# Reading the interface between a minibinder and shikimate kinase

A tryptophan sits in a helix of shikimate kinase from Desulfobacteraceae, offering a broad aromatic ring to an approaching protein. The rest of the site mixes hydrophobic side chains, charged groups and exposed backbone. What should a 94-residue minibinder set against such a surface?

The target sequence: MGPIFLIGYRCTGKTSTGKYLADLLNKTFLDTDLVLESTYGTTIAQMVGRHGWAYFRAKETQTLMNLDLKNSPVIATGGGIILAEENRQFLKENGIVVYLYATASVLTDRISKDENNTDRRPDLTRDSLSLETEKMLEIRTPLYQELAGVSIDTEKYTPKAAALEIKAQLDPGSRTEIS

The starting binder: GLTPEERERKKEIRKLLKILAKKVKKLMKKVPKNSDVYYALNMVYEYIKYYMLTGDISWLEAEFIVELAIKFAPEHAEEIEEILEILRKAMALA

Predicted complex (target, then binder):
């Protein structure tokens, strides 16, 4: 089984689901945001505050391209990693892509309640956040779906249950038989 | 490889985005830094920077963010519509 990339909008549980999945598969777990922060010696929030969002996106691509894939890890990726054409091509060529999703209303609620967000996000009103989330999902969802080999509804599954479902769908014996 | 036509289109896109960046920065000086419209305009500026660094951009996200800026600051709608028009010219060449 090759590398497994988890993609999806912010607050879809990519990191927690990825950790459970890596444990179930006895694989290493990588998070592109954490690898980026370790590589550059800074938090993403500090990087964006000092250099801007565009600088961060360029470094995100460099981080993705330089991942050590030798041992076929499970990788959680940033929610916007699919925006760069170069990144989408890399994901297609280098592993199995798992798409985690929820509705815009559920994600807006999760984002508004995210106490561990170290990124100094703009102070959008709740209505502005909802509008932004809806439109960004509309734009990004086709990009996620084009890449996805497996899709998981995170309104149906806890992170642990999602990891079990992903493992089951990636098992060749359970997936490939038609009736 | 890029054809001569593709190189010329990319050159024209960069020209339009430089004009766009100047207009965006000028308007950002006229609005409060803690406002939703400032956030939107700064994001447009960041999308332009990303294109200059990489040759790549989410055109649909950039267009939407400019449209949000109109909603956030209708008192600046005429100036923001000029920004939107330039962005759409660049999109059409992409």
């Amino acid at each position: 089984m090759g590398p497994i990339f988890l993609i999806g909008y912010r607050c879809t549980g990519k990191t927690s689901t990825g950790k459970y999945l890596a444990d179930l598969l006895n694989k290493t777990f990588l998070d592109t945001d954490l690898v980026l922060e370790s590589t550059y010696g800074t938090t993403i929030a500090q990087m964006v505050g000092r250099h801007g969002w565009a600088y961060f996106r360029a470094k995100e691509t460099q981080t993705l391209m330089n991942l050590d894939l030798k041992n076929s890890p499970v990788i959680a990726t940033g929610g916007g990693i699919i925006l760069a054409e170069e990144n989408r091509q890399f994901l297609k060529e280098n592993g199995i892509v798992v798409y985690l999703y929820a509705t815009a209303s559920v994600l807006t609620d999760r984002i508004s309640k995210d106490e561990n967000n170290t990124d100094r996000r703009p102070d959008l009103t709740r209505d502005s956040l909802s509008l932004e989330t809806e439109k960004m999902l509309e734009i990004r969802t086709p990009l996620y779906q084009e890449l996805a080999g497996v899709s998981i509804d995170t309104e149906k599954y806890t992170p642990k249950a999602a990891a079990l479902e992903i493992k089951a769908q990636l098992d060749p014996g359970s997936r490939t038989e038609i009736s | 490889g890029l054809t001569p036509e593709e190189r010329e289109r990319k050159k024209e896109i960069r020209k339009l985005l430089k004009i766009l960046a100047k207009k965006v920065k000028k308007l950002m000086k006229k609005v409060p830094k803690n406002s939703d419209v400032y956030y939107a305009l700064n994001m447009v500026y960041e999308y332009i920077k990303y294109y200059m660094l990489t040759g790549d951009i989410s055109w649909l996200e950039a267009e939407f963010i400019v449209e949000l800026a109109i909603k956030f600051a209708p008192e600046h709608a005429e100036e923001i519509e000029e920004i939107l028009e330039i962005l759409r010219k660049a999109m059409a060449l992409a």

Every structure and binding effect here comes from computation rather than measurement.

Helix 2 of the binder runs past the target's tryptophan, W53, and reaches the target loop holding P122 and L124. Helix 3 lies along the target helix spanning S128 to R140. Each step makes one substitution in the running best and is judged against it.

## E61Y

E61, in binder helix 3, rests against target L83, M136 and I139 and forms a salt bridge with R140. What is your verdict on E61Y: tighter, looser or the same?

Far looser, by prediction, so the start remains the running best. The variant cannot be placed reliably on the target. Tyrosine removes the charge that pairs with R140 and adds a bulky ring, and either change could be responsible.

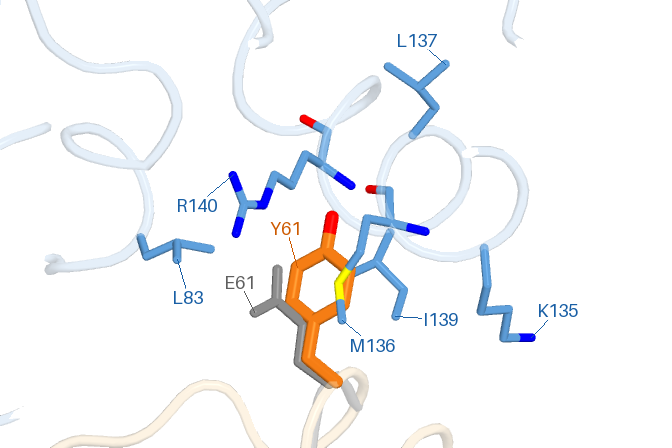
E61Y laid onto the earlier design's pose, with the old side chain in gray, the new one in orange and target residues, including L83, M136, I139 and R140, in blue. Here and below, any dashes link polar atoms that lie close in one sampled model; the text goes by what most predictions agree on, which may be fewer bonds.

## Y39M

Y39, in binder helix 2, touches target P122, L124 and E132 and hydrogen-bonds to E132. How would you sum up the consequence of Y39M?

Predicted binding is greatly reduced, and tyrosine stays. No dependable bound structure emerges, but a flexible methionine probably cannot stand in for a flat ring tipped with a hydrogen-bonding group.

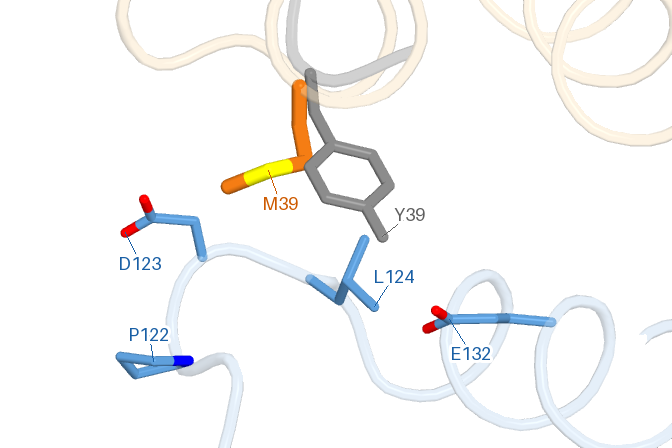
Y39M beside target P122, D123, L124 and E132.

## Y47R

Y47, also in binder helix 2, lies against the target's W53. Does Y47R weaken binding?

Yes, it is predicted to do so severely, and the substitution is dropped. Where the arginine would sit is uncertain. Arginine can stack on tryptophan, but this spot may prefer an uncharged aromatic ring.

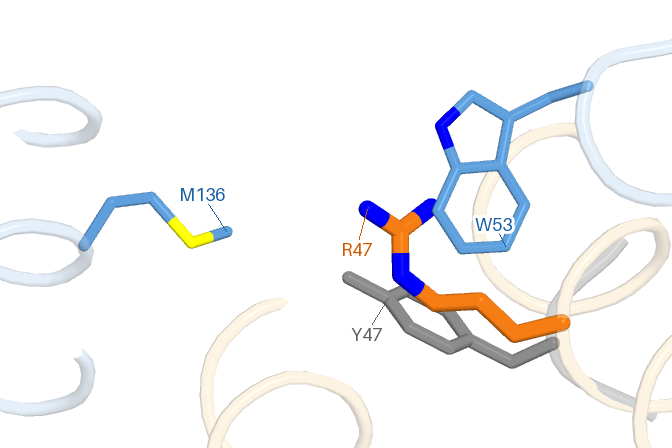
Y47R laid onto the earlier design's pose, near target W53 and M136.

## Y39F

Return to binder Y39, which meets target P122 and L124 and hydrogen-bonds to E132. Phenylalanine is the same ring without the hydroxyl. Is Y39F tighter, looser or the same?

The prediction is far looser, with no trustworthy arrangement of the complex, so Y39 is retained. Methionine and phenylalanine both lack the hydroxyl, which suggests that this group matters, perhaps through bonding to E132 or another polar neighbour.

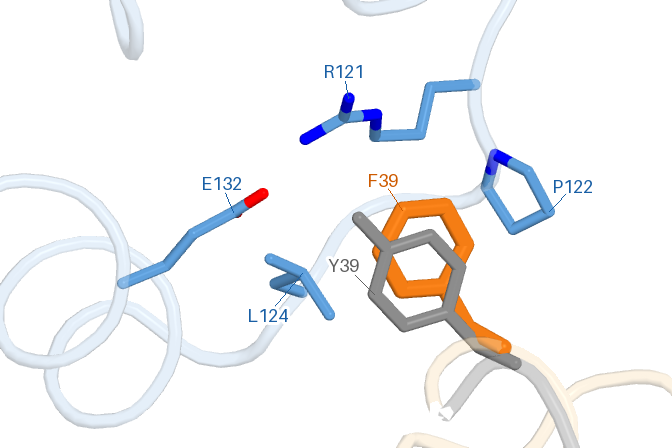
Y39F among target R121, P122, L124 and E132.

## L60F

L60, in binder helix 3, makes a hydrophobic contact with target I139. What does L60F mean for binding?

Computed binding is reduced, and leucine stays. The new contacts cannot be read with confidence. Since both side chains are hydrophobic, the likely trouble is shape: a larger, rigid ring may fit less well beside I139.

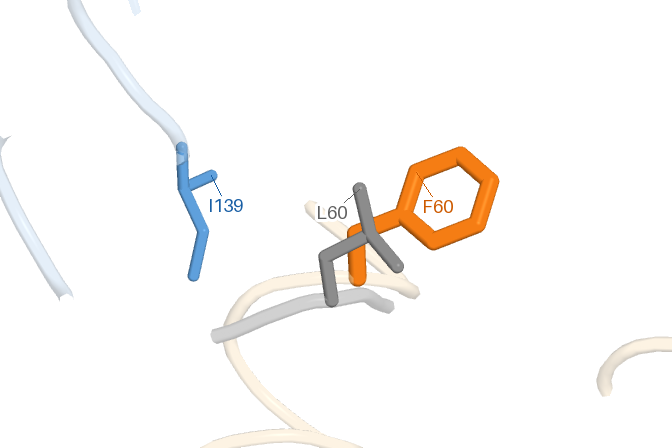
L60F next to target I139.

## E61K

Binder E61 pairs with target R140 amid L83, M136 and I139, and lysine reverses its charge. Does E61K weaken binding?

Yes, the predicted loss is large, and E61 is kept. The binder finds no convincing position, plausibly because lysine and R140 repel each other. Together with E61Y, this points to a need for negative charge here.

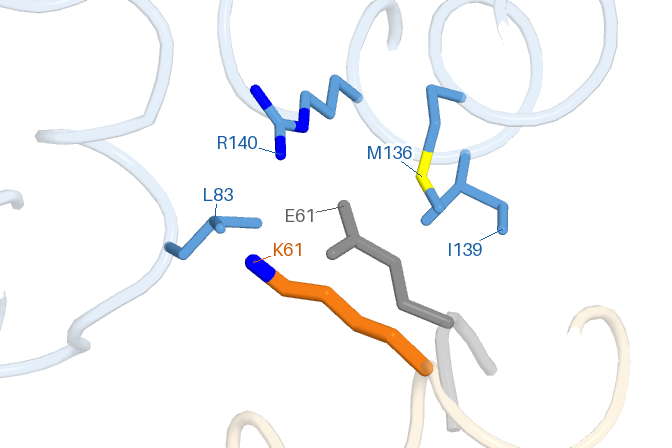
E61K laid onto the earlier design's pose, with target L83, M136, I139 and R140.

## Y47M

At binder position 47, methionine replaces the ring that touches target W53 with a flexible, nonpolar chain. How do you call Y47M: tighter, looser or unchanged?

Looser in the prediction, though less drastically than Y47R, and the start is still the running best. The bound geometry is again unresolved. Methionine may preserve some hydrophobic contact while lacking the flat face of a ring.

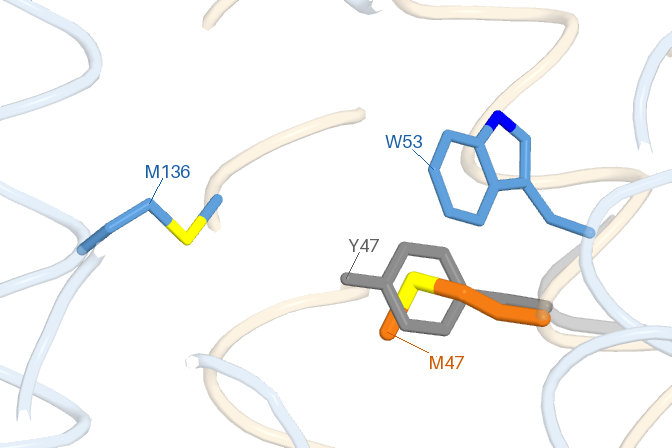
Y47M near target W53 and M136.

## D56Q

D56, in the loop between binder helices 2 and 3, hydrogen-bonds to the backbone of target E85. What does D56Q do to binding?

It enhances predicted binding, and this variant becomes the running best. Q56 keeps the backbone bond, adds a hydrogen bond to target E86 and touches A84. A longer, neutral amide probably suits these glutamates better than another acid does.

Elsewhere, binder Y39 loses its hydrogen bond to E132, and binder E61 its contact with L83. That particular bond may therefore be only part of what the Y39 hydroxyl offers.

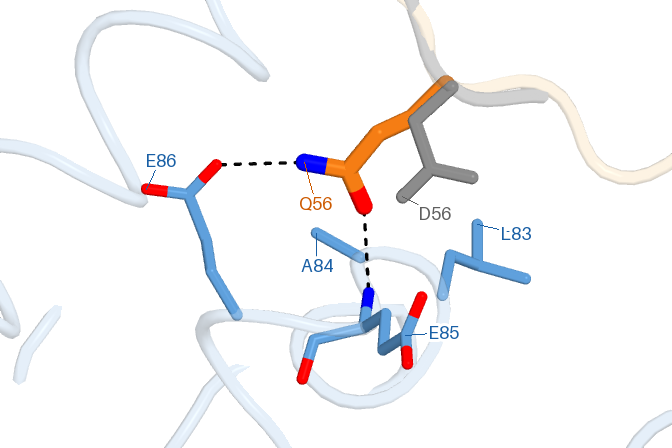
D56Q alongside target L83, A84, E85 and E86.

## I65Y

I65, in binder helix 3, sits against target M136. Does I65Y weaken binding?

No, it is predicted to strengthen it greatly, and I65Y joins D56Q in the running best. Y65 still meets M136, and it also leans on target E132 and hydrogen-bonds to it. Binder Y39 now touches E132 with its hydrogen bond restored, while binder D36 gains a bond to the backbone of target T125. The tyrosine seems to span a nonpolar and a polar patch, and may steady the surrounding interface.

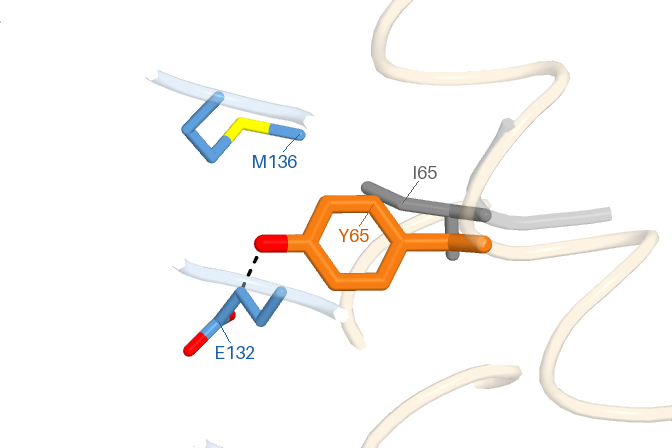
I65Y with target E132 and M136.

## Y65Q

Binder Y65 now lies across target E132 and M136, with a hydrogen bond to E132. Glutamine offers an amide in place of the phenol. Is binding with Y65Q tighter, looser or the same?

Looser, as modelled, so Y65 stays. Q65 only grazes those residues and makes no hydrogen bond to E132, and binder Y39 no longer rests against E132. Polarity alone appears insufficient without the ring's reach and surface.

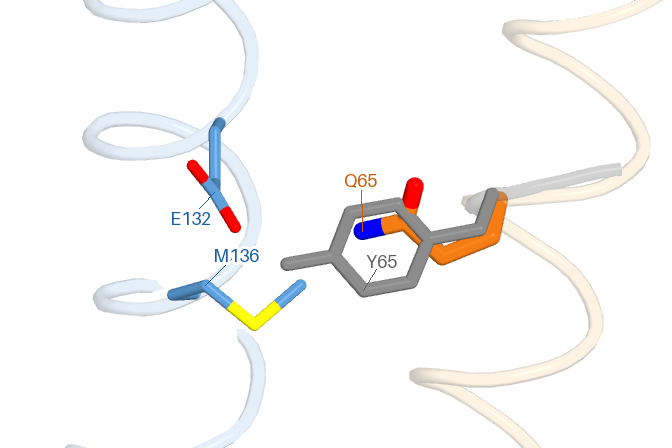
Y65Q facing target E132 and M136.

## Y47D

Binder Y47, which touches target W53 in the starting design, becomes a short, acidic aspartate. How would you describe the effect of Y47D?

Predicted binding falls steeply, and the running best is unchanged. D47 makes no lasting contact with the target, and binder Y50 loses touch with W53. Both charged replacements at position 47 cost more than methionine does, which suggests that this spot needs uncharged bulk, preferably aromatic.

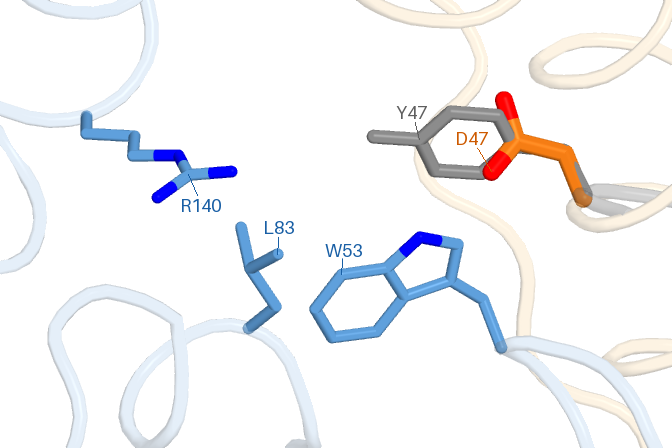
Y47D with target W53, L83 and R140.

## L68F

L68, in binder helix 3, contacts target L131. Does L68F weaken binding?

No, computed binding looks about the same, and the running best keeps leucine. F68 touches target S128 as well as L131. There seems to be room for a ring here, but the added contact brings no evident benefit.

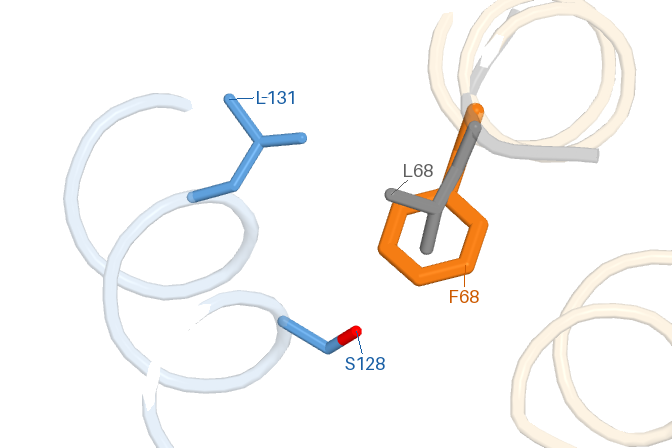
L68F beside target S128 and L131.

## K49R

K49, in binder helix 2, hydrogen-bonds to the backbone of target H51 and touches A54. What is the verdict on K49R: tighter, looser or the same?

Much the same, by prediction, so it is not carried forward. R49 reproduces both interactions, and binder Y39 gains a hydrogen bond to target R121. Either long, positively charged donor apparently serves.

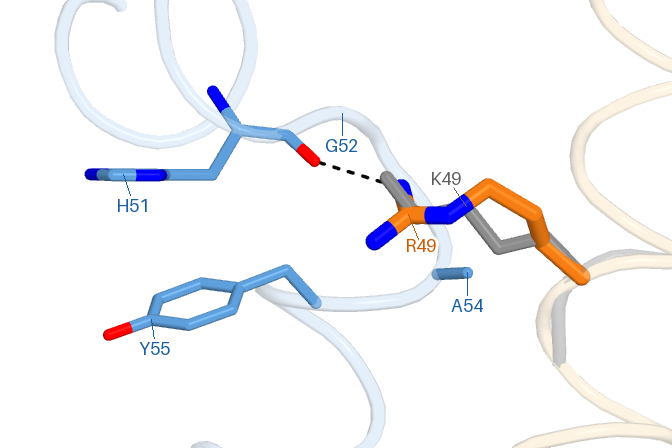
K49R near target H51, G52, A54 and Y55.

## F72V

F72, in binder helix 3, rests on target S128. What is the consequence of F72V for binding?

Predicted binding is enhanced, and F72V enters the running best. V72 scarcely reaches S128, so the contacts do not explain the gain. Possibly a large ring beside this small polar residue hinders the fit elsewhere.

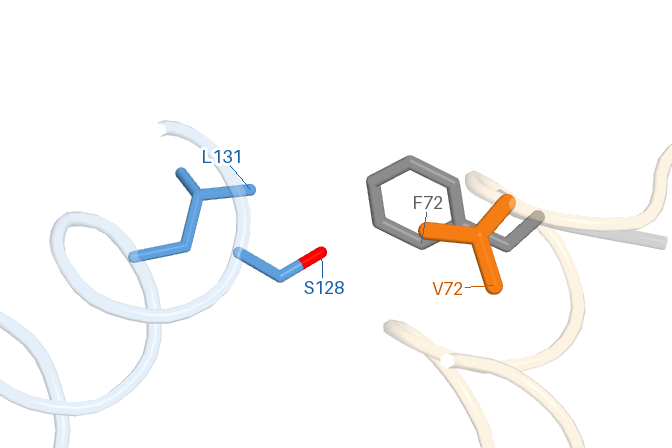
F72V with target S128 and L131.

## F64Y

F64, in binder helix 3, nestles among target L131, E132, K135 and M136. Tyrosine adds a hydroxyl to its ring. Does F64Y weaken binding?

Yes, it is predicted to weaken it greatly, and F64 stays. Y64 hydrogen-bonds to the backbone of E132 and still touches E132, K135 and M136, but loses L131. The new bond may not repay the cost of taking a hydroxyl out of water or shifting a well-seated ring.

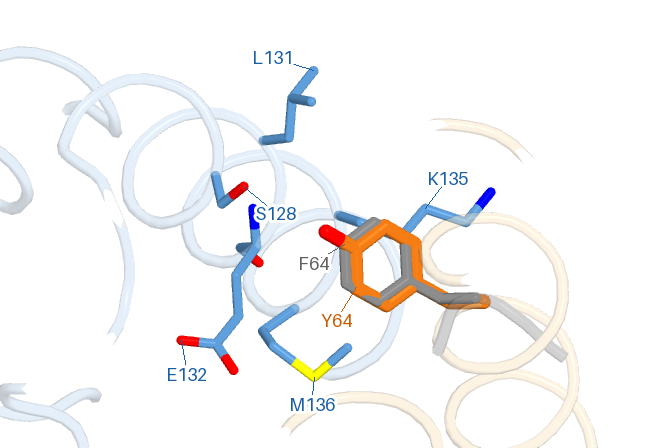
F64Y among target S128, L131, E132, K135 and M136.

## What does this target want?

The best design overall carries D56Q, I65Y and F72V. It is predicted to bind far better than the start, with a confidently modelled interface.

Its sequence: GLTPEERERKKEIRKLLKILAKKVKKLMKKVPKNSDVYYALNMVYEYIKYYMLTGQISWLEAEFYVELAIKVAPEHAEEIEEILEILRKAMALA

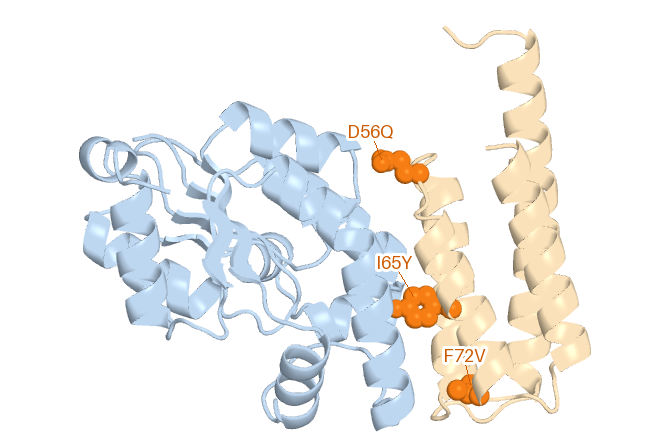
The whole final complex, with the target in pale blue, the binder in pale orange and the side chains that differ from the start as orange spheres.

On binder helix 3, the predictions favor glutamate at 61 to pair with target R140, leucine at 60 against I139, and phenylalanine at 64 between L131 and M136. At 65 they favor tyrosine, which covers M136 while hydrogen-bonding to E132. Position 68 accepts leucine or phenylalanine, and 72 does better with the smaller valine.

On binder helix 2, they favor tyrosine at 39, which in the final model hydrogen-bonds to target R121 and E132. Tyrosine is also preferred at 47, although it shows no direct target contact in that model, so its role may be partly to support its neighbours. Position 49 takes lysine or arginine. Binder M43 and E46 meet W53, and binder D36 bonds to T125 and S128, but these positions are untested. In the binder loop, neutral glutamine at 56 suits the target's acidic E85 and E86.

The predictions argue against giving up the negative charge at binder position 61, putting a charge at 47, placing a ring at 60 or trading the ring at 65 for an amide. They also ask that each hydroxyl be judged by its surroundings: keep it at 39, and leave it off at 64.